Q: A tyrosine on a helix of the ferric uptake regulation protein, a bacterial regulator of iron uptake, sits at the centre of the site for this 76-residue minibinder.

The target is: MNAQTQQNLTKNQSLVMNALSNAHQPLSAYMILDKLRDDGFRAPLQVYRALEKLVEFGLVHRLESLNAFVACTHTQAECCSQHHGSVAFAICESCGQVTEFHDHEIDHRLERWVNDSKFKAEKTTIEIRGLCAACAA

The starting binder is: GEAIIDLKQFNEEEQRIARAYSELLREAGGSPERFYRLFRDFARRYGAINFAFVDYLLLEYQLAQKEGKRVRVREN

The predicted pose of the binder on its target:
Amino acid sequence: MNAQTQQNLTKNQSLVMNALSNAHQPLSAYMILDKLRDDGFRAPLQVYRALEKLVEFGLVHRLESLNAFVACTHTQAECCSQHHGSVAFAICESCGQVTEFHDHEIDHRLERWVNDSKFKAEKTTIEIRGLCAACAA
Amino acid sequence: GEAIIDLKQFNEEEQRIARAYSELLREAGGSPERFYRLFRDFARRYGAINFAFVDYLLLEYQLAQKEGKRVRVREN
Repeated sequence: MNAQTQQNLTKNQSLVMNALSNAHQPLSAYMILDKLRDDGFRAPLQVYRALEKLVEFGLVHRLESLNAFVACTHTQAECCSQHHGSVAFAICESCGQVTEFHDHEIDHRLERWVNDSKFKAEKTTIEIRGLCAACAA
Repeated sequence: GEAIIDLKQFNEEEQRIARAYSELLREAGGSPERFYRLFRDFARRYGAINFAFVDYLLLEYQLAQKEGKRVRVREN
């Protein structure tokens, strides 16, 4: 039994979650629909509704710079649902590998700037694009 | 053929965005190049409101293009 069972996922949500968990790289909604065609997924709306809920549940992250999705790789409740709005991603532009990380010093620095500026932050996105160690060699 | 986006399936916020998307489709006039050019500004504007729904609308267009279909928004 995996961590998704704490959320009582629908059949469609489970199918999408499994596709993302088994992927070696981020998947766009288009790729998800294509991968699940033989499982009865033929309507883009069903993919949208499933992804919407999985992101809401903190089980899936959207990579804004790629317009693609990845399964959350942290322990669910402690890393994703309790964090003050940021999970950071390092994205390799050569092989597509994505490393998810948190850094408390980055979070504190950003919170300080937001508070000092009196900026009302509603969403923070941290994405680093470049080459992983293997691809940079 | 046509890929139909039926407004009945959406909440009020989604319907508002879908109506603006319908205008974008009309302006694009069936040209994928014009669609993507117009969609860039559309996504910036409406993505701040509902990013996931904007992505869904893009998916509908991409799938329709792959299948040789035009996308149309139906209000009822």

How do they meet?

A: Target Tyr48 touches the binder's third helix and hydrogen-bonds to Glu14 on its first. The third helix also covers target Tyr30, Pro44 and Leu45. All structures and binding outcomes here are computed predictions, not measurements.

Q: The first step changes the binder's third helix with Phe51→Ala and Leu63→Val. Phe51 rests on target Arg62, and Leu63 on target Leu33 and Pro44. What is the predicted consequence?

A: Enhanced binding, making this the running best. Ala51 only grazes the target, and Val63 keeps Pro44. Less bulk may help the helix settle, though neither change is isolated.

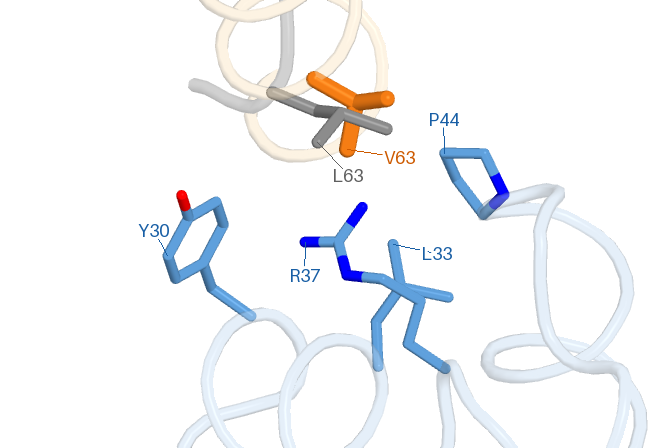
Leu63→Val is shown near Tyr30, Leu33 and Pro44, with the old side chain gray, the new orange and target residues blue. Throughout, dashed lines are the polar contacts of just the one model drawn; the discussion ignores those that don't recur across predictions.

Q: Binder Leu59, on that helix, contacts target Ala29, Tyr30, Leu33 and Pro44. Is Leu59→Phe predicted to bind more tightly than the running best?

A: No, modelled binding is far weaker. No reliable pose emerges; the ring is probably too large for this patch.

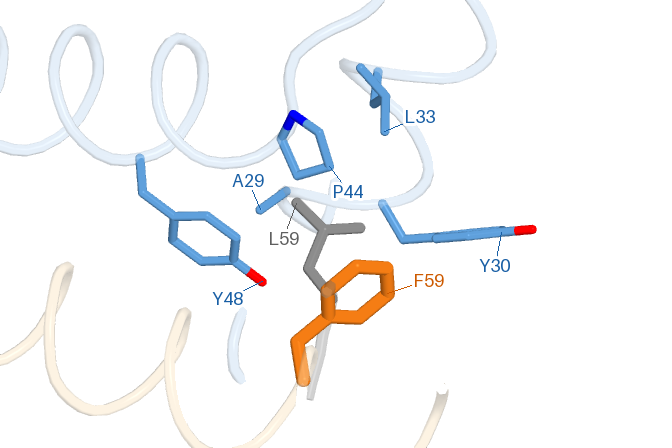
Leu59→Phe appears among target Ala29, Tyr30, Leu33 and Pro44.

Q: Does Leu59→Phe gain or lose predicted affinity when paired with Asp55→Ser? Binder Asp55 forms a salt bridge with target Arg62.

A: It loses a great deal, with no dependable pose. Phe59 alone already does that, so the serine's effect is unclear.

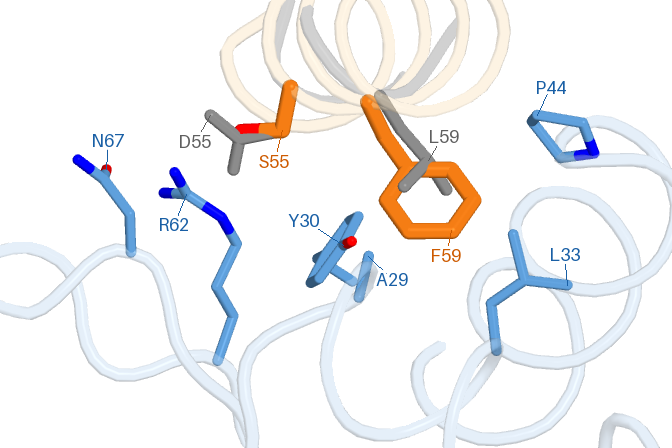
Leu59→Phe and Asp55→Ser are overlaid near target Tyr30, Pro44 and Arg62.

Q: Binder Glu60 lies against target Pro44. Should I prioritize Glu60→Lys?

A: No, predicted binding falls sharply, and the binder's placement is uncertain. Charge reversal may matter, but a proline contact does not explain it.

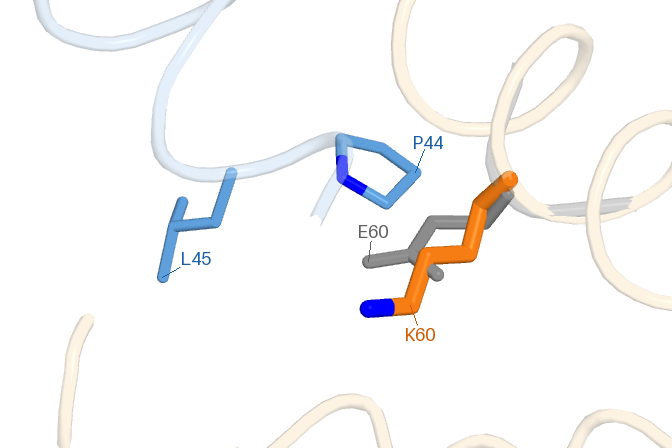
Glu60→Lys is overlaid beside target Pro44 and Leu45.

Q: What is expected from Gln9→Glu with Leu59→Val? Gln9, in a binder loop, has a backbone hydrogen bond to target Arg49; Leu59 occupies the patch by target Tyr30.

A: Enhanced binding is predicted, and both changes carry forward. Glu9 keeps the bond and touches target Leu45. Val59 retains target Tyr30 and Pro44, while binder Asp55 loses its salt bridge. An acid near Arg49 could help, as could the more compact valine.

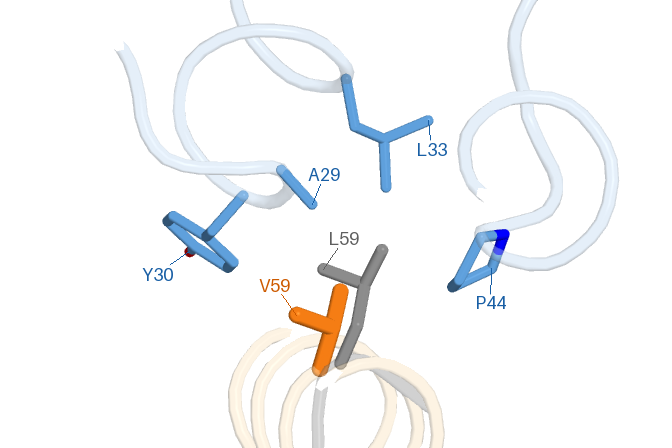
Leu59→Val is drawn with target Ala29, Tyr30, Leu33 and Pro44.

Q: Binder Asp55 now just brushes target Ala29, Arg62 and Asn67, while binder Gln62 leans on target Tyr30. Do Asp55→His and Gln62→Val tighten modelled binding?

A: No, it is far weaker. The binder sits differently, and neither new residue holds a steady contact. The original polar side chains may help orient the helix.

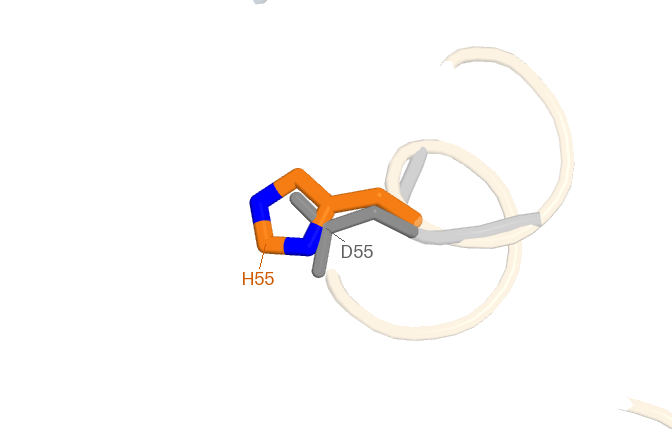
Asp55→His is shown in an overlay, with no target residue near enough to draw.

Q: Binder Phe53 touches target Tyr48, and Glu60 target Pro44. Do Phe53→Val and Glu60→Ile gain or lose predicted affinity?

A: They lose heavily, leaving no trustworthy pose. Removing the aromatic contact or the acid could be responsible, and both replacements are beta-branched, which helices tend to disfavor.

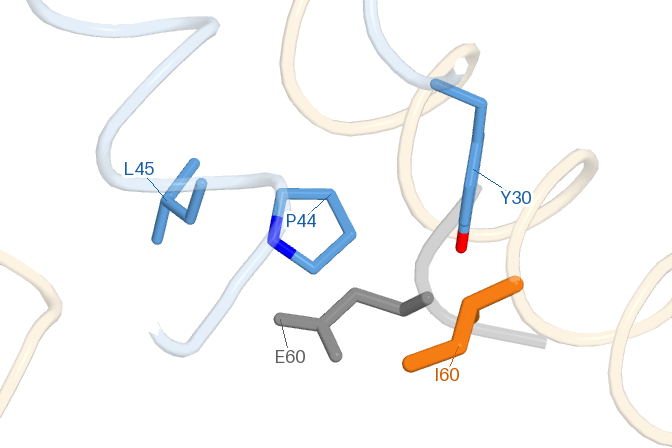
Glu60→Ile appears with target Tyr30, Pro44 and Leu45.

Q: Should I prioritize Glu14→Thr with Asn50→Gly? Binder Glu14 bonds to target Tyr48 and pairs with Arg49, though near the target's like-charged Glu52. Asn50, in a binder loop, skims Tyr48.

A: No, expected binding drops steeply, without a clear pose. Threonine probably cannot replace glutamate's reach and charge, and glycine may loosen the loop.

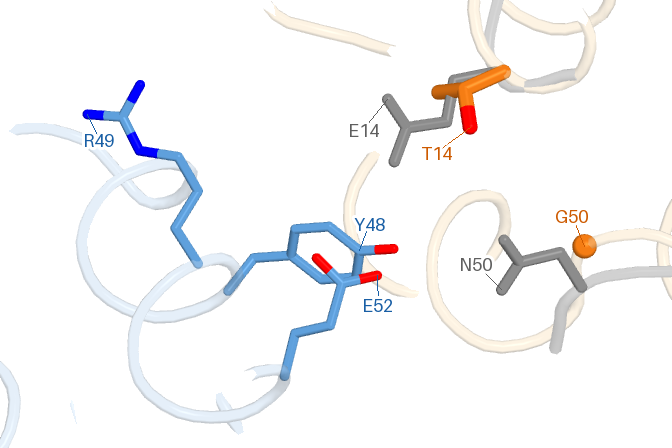
Glu14→Thr and Asn50→Gly are shown near target Tyr48, Arg49 and Glu52.

Q: Binder Glu9 meets target Leu45 and Arg49, while Ala51 grazes target Arg62 and Glu64. What follows from Glu9→Arg with Ala51→Leu?

A: Greatly reduced binding is predicted, with no settled pose. The new arginine may repel target Arg49, or the leucine may crowd the interface.

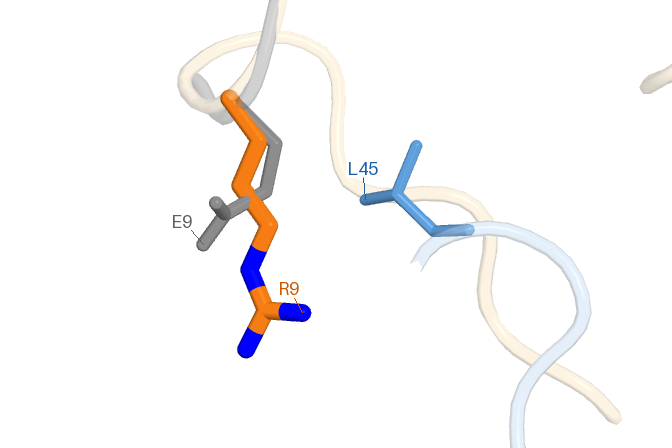
Glu9→Arg is overlaid beside target Leu45.

Q: Binder Tyr56 spans target Pro44, Leu45 and Tyr48, sharing Leu45 with Glu9. Does Glu9→Met with Tyr56→His bind more tightly in the model?

A: No, far more weakly, and the pose is unresolved. Smaller, more polar histidine likely covers that surface poorly, though losing the loop's acid may contribute.

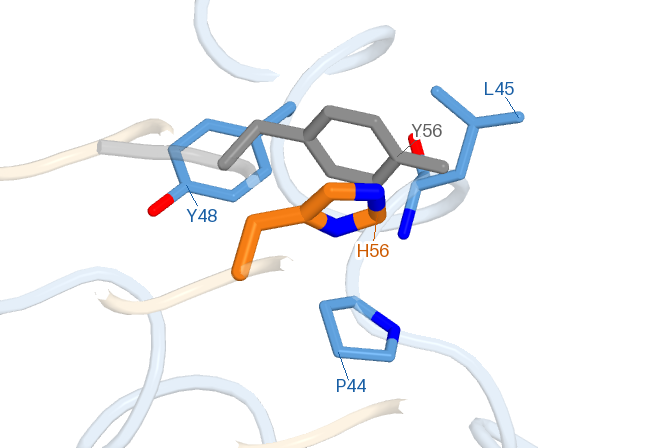
Tyr56→His is drawn with target Pro44, Leu45 and Tyr48.

Q: Phe10, in the binder loop, rests on target Leu45, and Glu60 on target Pro44. Does predicted affinity rise or fall with Phe10→Leu and Glu60→Gln?

A: It falls a long way, with no reliable placement. Glutamine preserves glutamate's shape, so the missing charge or the missing ring may be the cause.

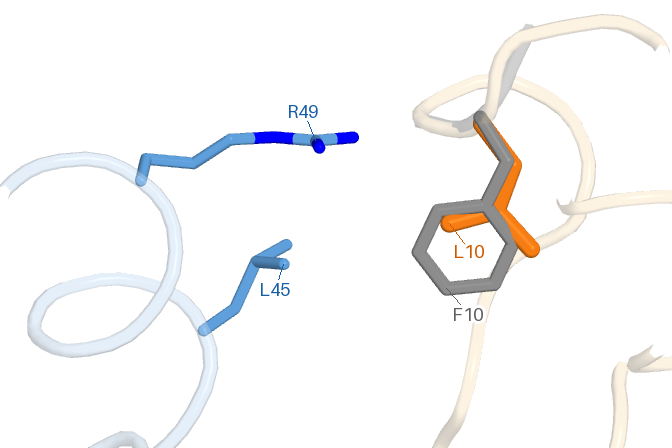
Phe10→Leu is overlaid near target Leu45 and Arg49.

Q: Should I prioritize Phe10→Leu with Val59→Leu? Binder Val59 touches target Tyr30 and Pro44.

A: No, predicted binding falls. Leu10 hardly reaches target Leu45, and binder Gln62 leaves Tyr30. These losses may outweigh Leu59 reaching target Ala29 and the return of binder Asp55's salt bridge.

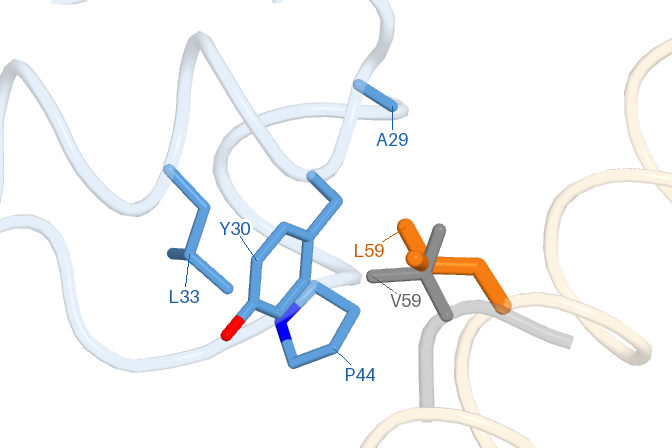
Val59→Leu appears among target Ala29, Tyr30, Leu33 and Pro44.

Q: What is the consequence of Ala51→Pro, where the binder lightly touches target Arg62 and Glu64?

A: Much reduced binding in the model. The pose changes, and Pro51 makes no lasting contact. Its rigid ring may reshape the start of the third helix.

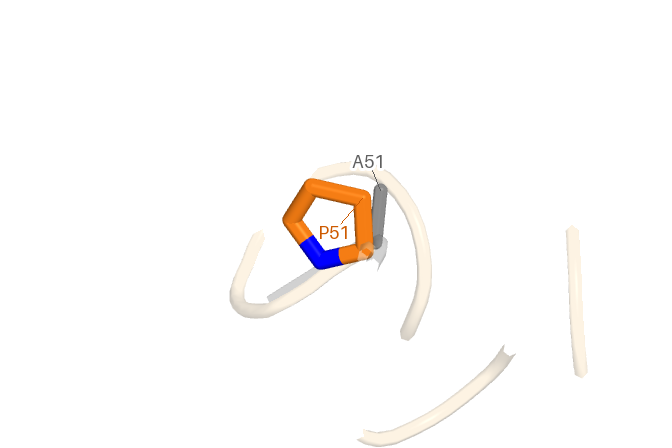
Ala51→Pro is shown in an overlay, with no target residue within drawing range.

Q: Is Glu14→Met, replacing the binder's partner for target Tyr48 and Arg49, expected to bind more tightly?

A: No, predicted binding is far weaker, with no convincing pose. Methionine has length but no carboxylate, so this single change suggests that the hydrogen bond and salt bridge matter.

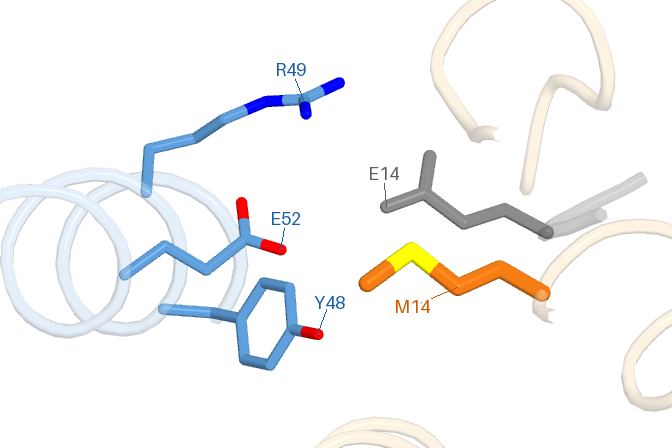
Glu14→Met is drawn with target Tyr48, Arg49 and Glu52.

Q: With binder Glu9 against target Leu45 and Arg49, and Ala51 near target Arg62 and Glu64, do Glu9→Tyr and Ala51→Asp gain or lose computed affinity?

A: They lose it by a wide margin, and no pose is well defined. Tyrosine gives up the charge near Arg49, and aspartate might repel Glu64.

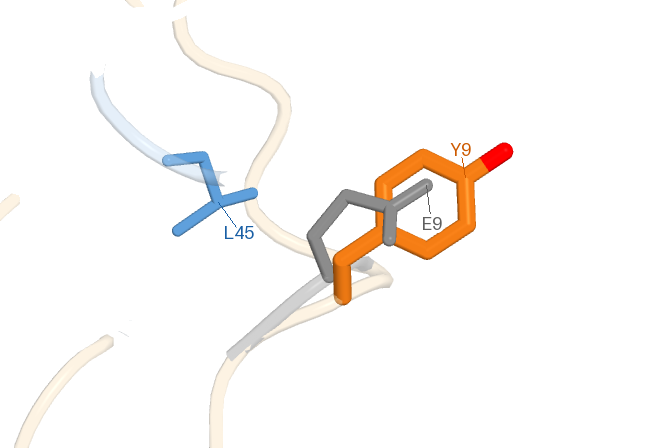
Glu9→Tyr is overlaid beside target Leu45.

Q: Binder Ala52, early in the third helix, scarcely contacts target Tyr48 and Arg62. Should I prioritize Ala52→Leu?

A: Yes, predicted binding rises, and this becomes the running best. The leucine nestles against target Tyr48, Leu51, Glu52, Val55 and Phe69, apparently filling a largely hydrophobic pocket beyond alanine's reach. Binder Phe10, Glu14 and Ala51 also gain packing contacts.

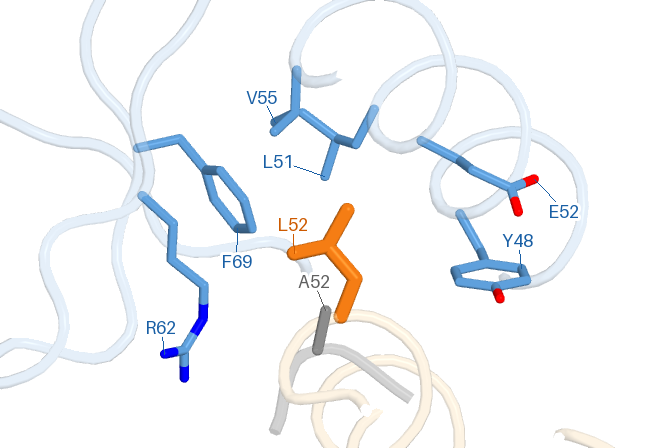
Ala52→Leu appears among target Tyr48, Leu51, Glu52, Val55 and Phe69.

Q: What about Leu52→Gln in that pocket, together with Val59→Tyr, where valine now meets target Ala29, Tyr30 and Pro44?

A: Predicted binding is greatly reduced, with no dependable pose. Burying a polar amide may be costly, and tyrosine probably crowds position 59, as phenylalanine seems to.

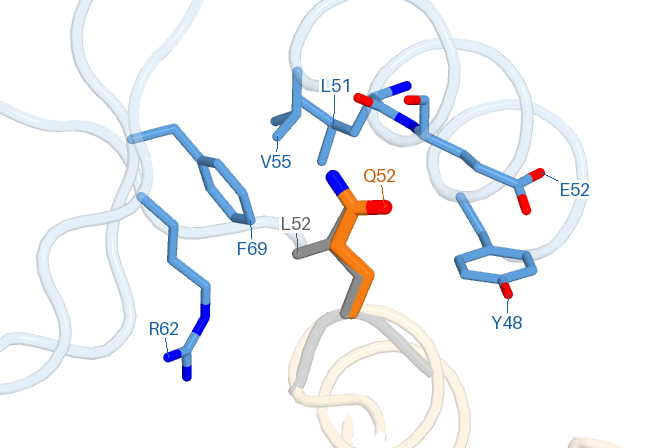
Leu52→Gln is overlaid near target Tyr48, Leu51, Val55 and Phe69.

Q: Binder Glu9 still contacts target Leu45 and Arg49, and Phe53 target Tyr48. Do Glu9→Gln and Phe53→His tighten predicted binding?

A: No, it weakens. Gln9 keeps the loop's contacts, but His53 has no stable partner. Binder Glu14 loses its hold on Tyr48, while binder Asp55 bonds to target Tyr48 and Asn67. This rearrangement may be the cost, though the lost charge could also count.

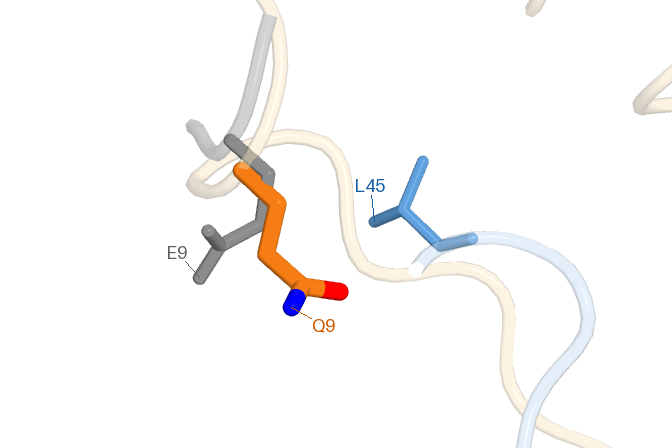
Glu9→Gln is drawn beside target Leu45.

Q: Which design ranks best overall?

A: The one carrying Gln9→Glu, Phe51→Ala, Ala52→Leu, Leu59→Val and Leu63→Val, predicted to bind far better than the start.

Its sequence is: GEAIIDLKEFNEEEQRIARAYSELLREAGGSPERFYRLFRDFARRYGAINALFVDYLLVEYQVAQKEGKRVRVREN

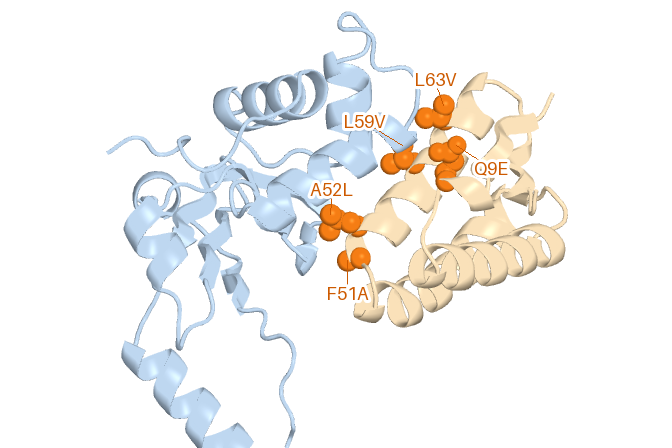
The final complex shows the target in pale blue and the binder in pale orange, with side chains that differ from the start as orange spheres.

Q: What does this target want from a binder?

A: The predictions favor surrounding target Tyr48. The clearest evidence supports leucine at binder position 52, for the adjacent hydrophobic pocket, and glutamate at 14, for target Tyr48 and Arg49. They also favor keeping binder Glu60, for reasons the contacts leave unclear.

Paired changes suggest, less firmly, keeping the binder's aromatic Phe10, Phe53 and Tyr56, with glutamate at 9, alanine at 51 and compact valines at 59 and 63. The predictions argue against aromatic bulk at 59, proline at 51, lysine at 60 and removing the acid at 14.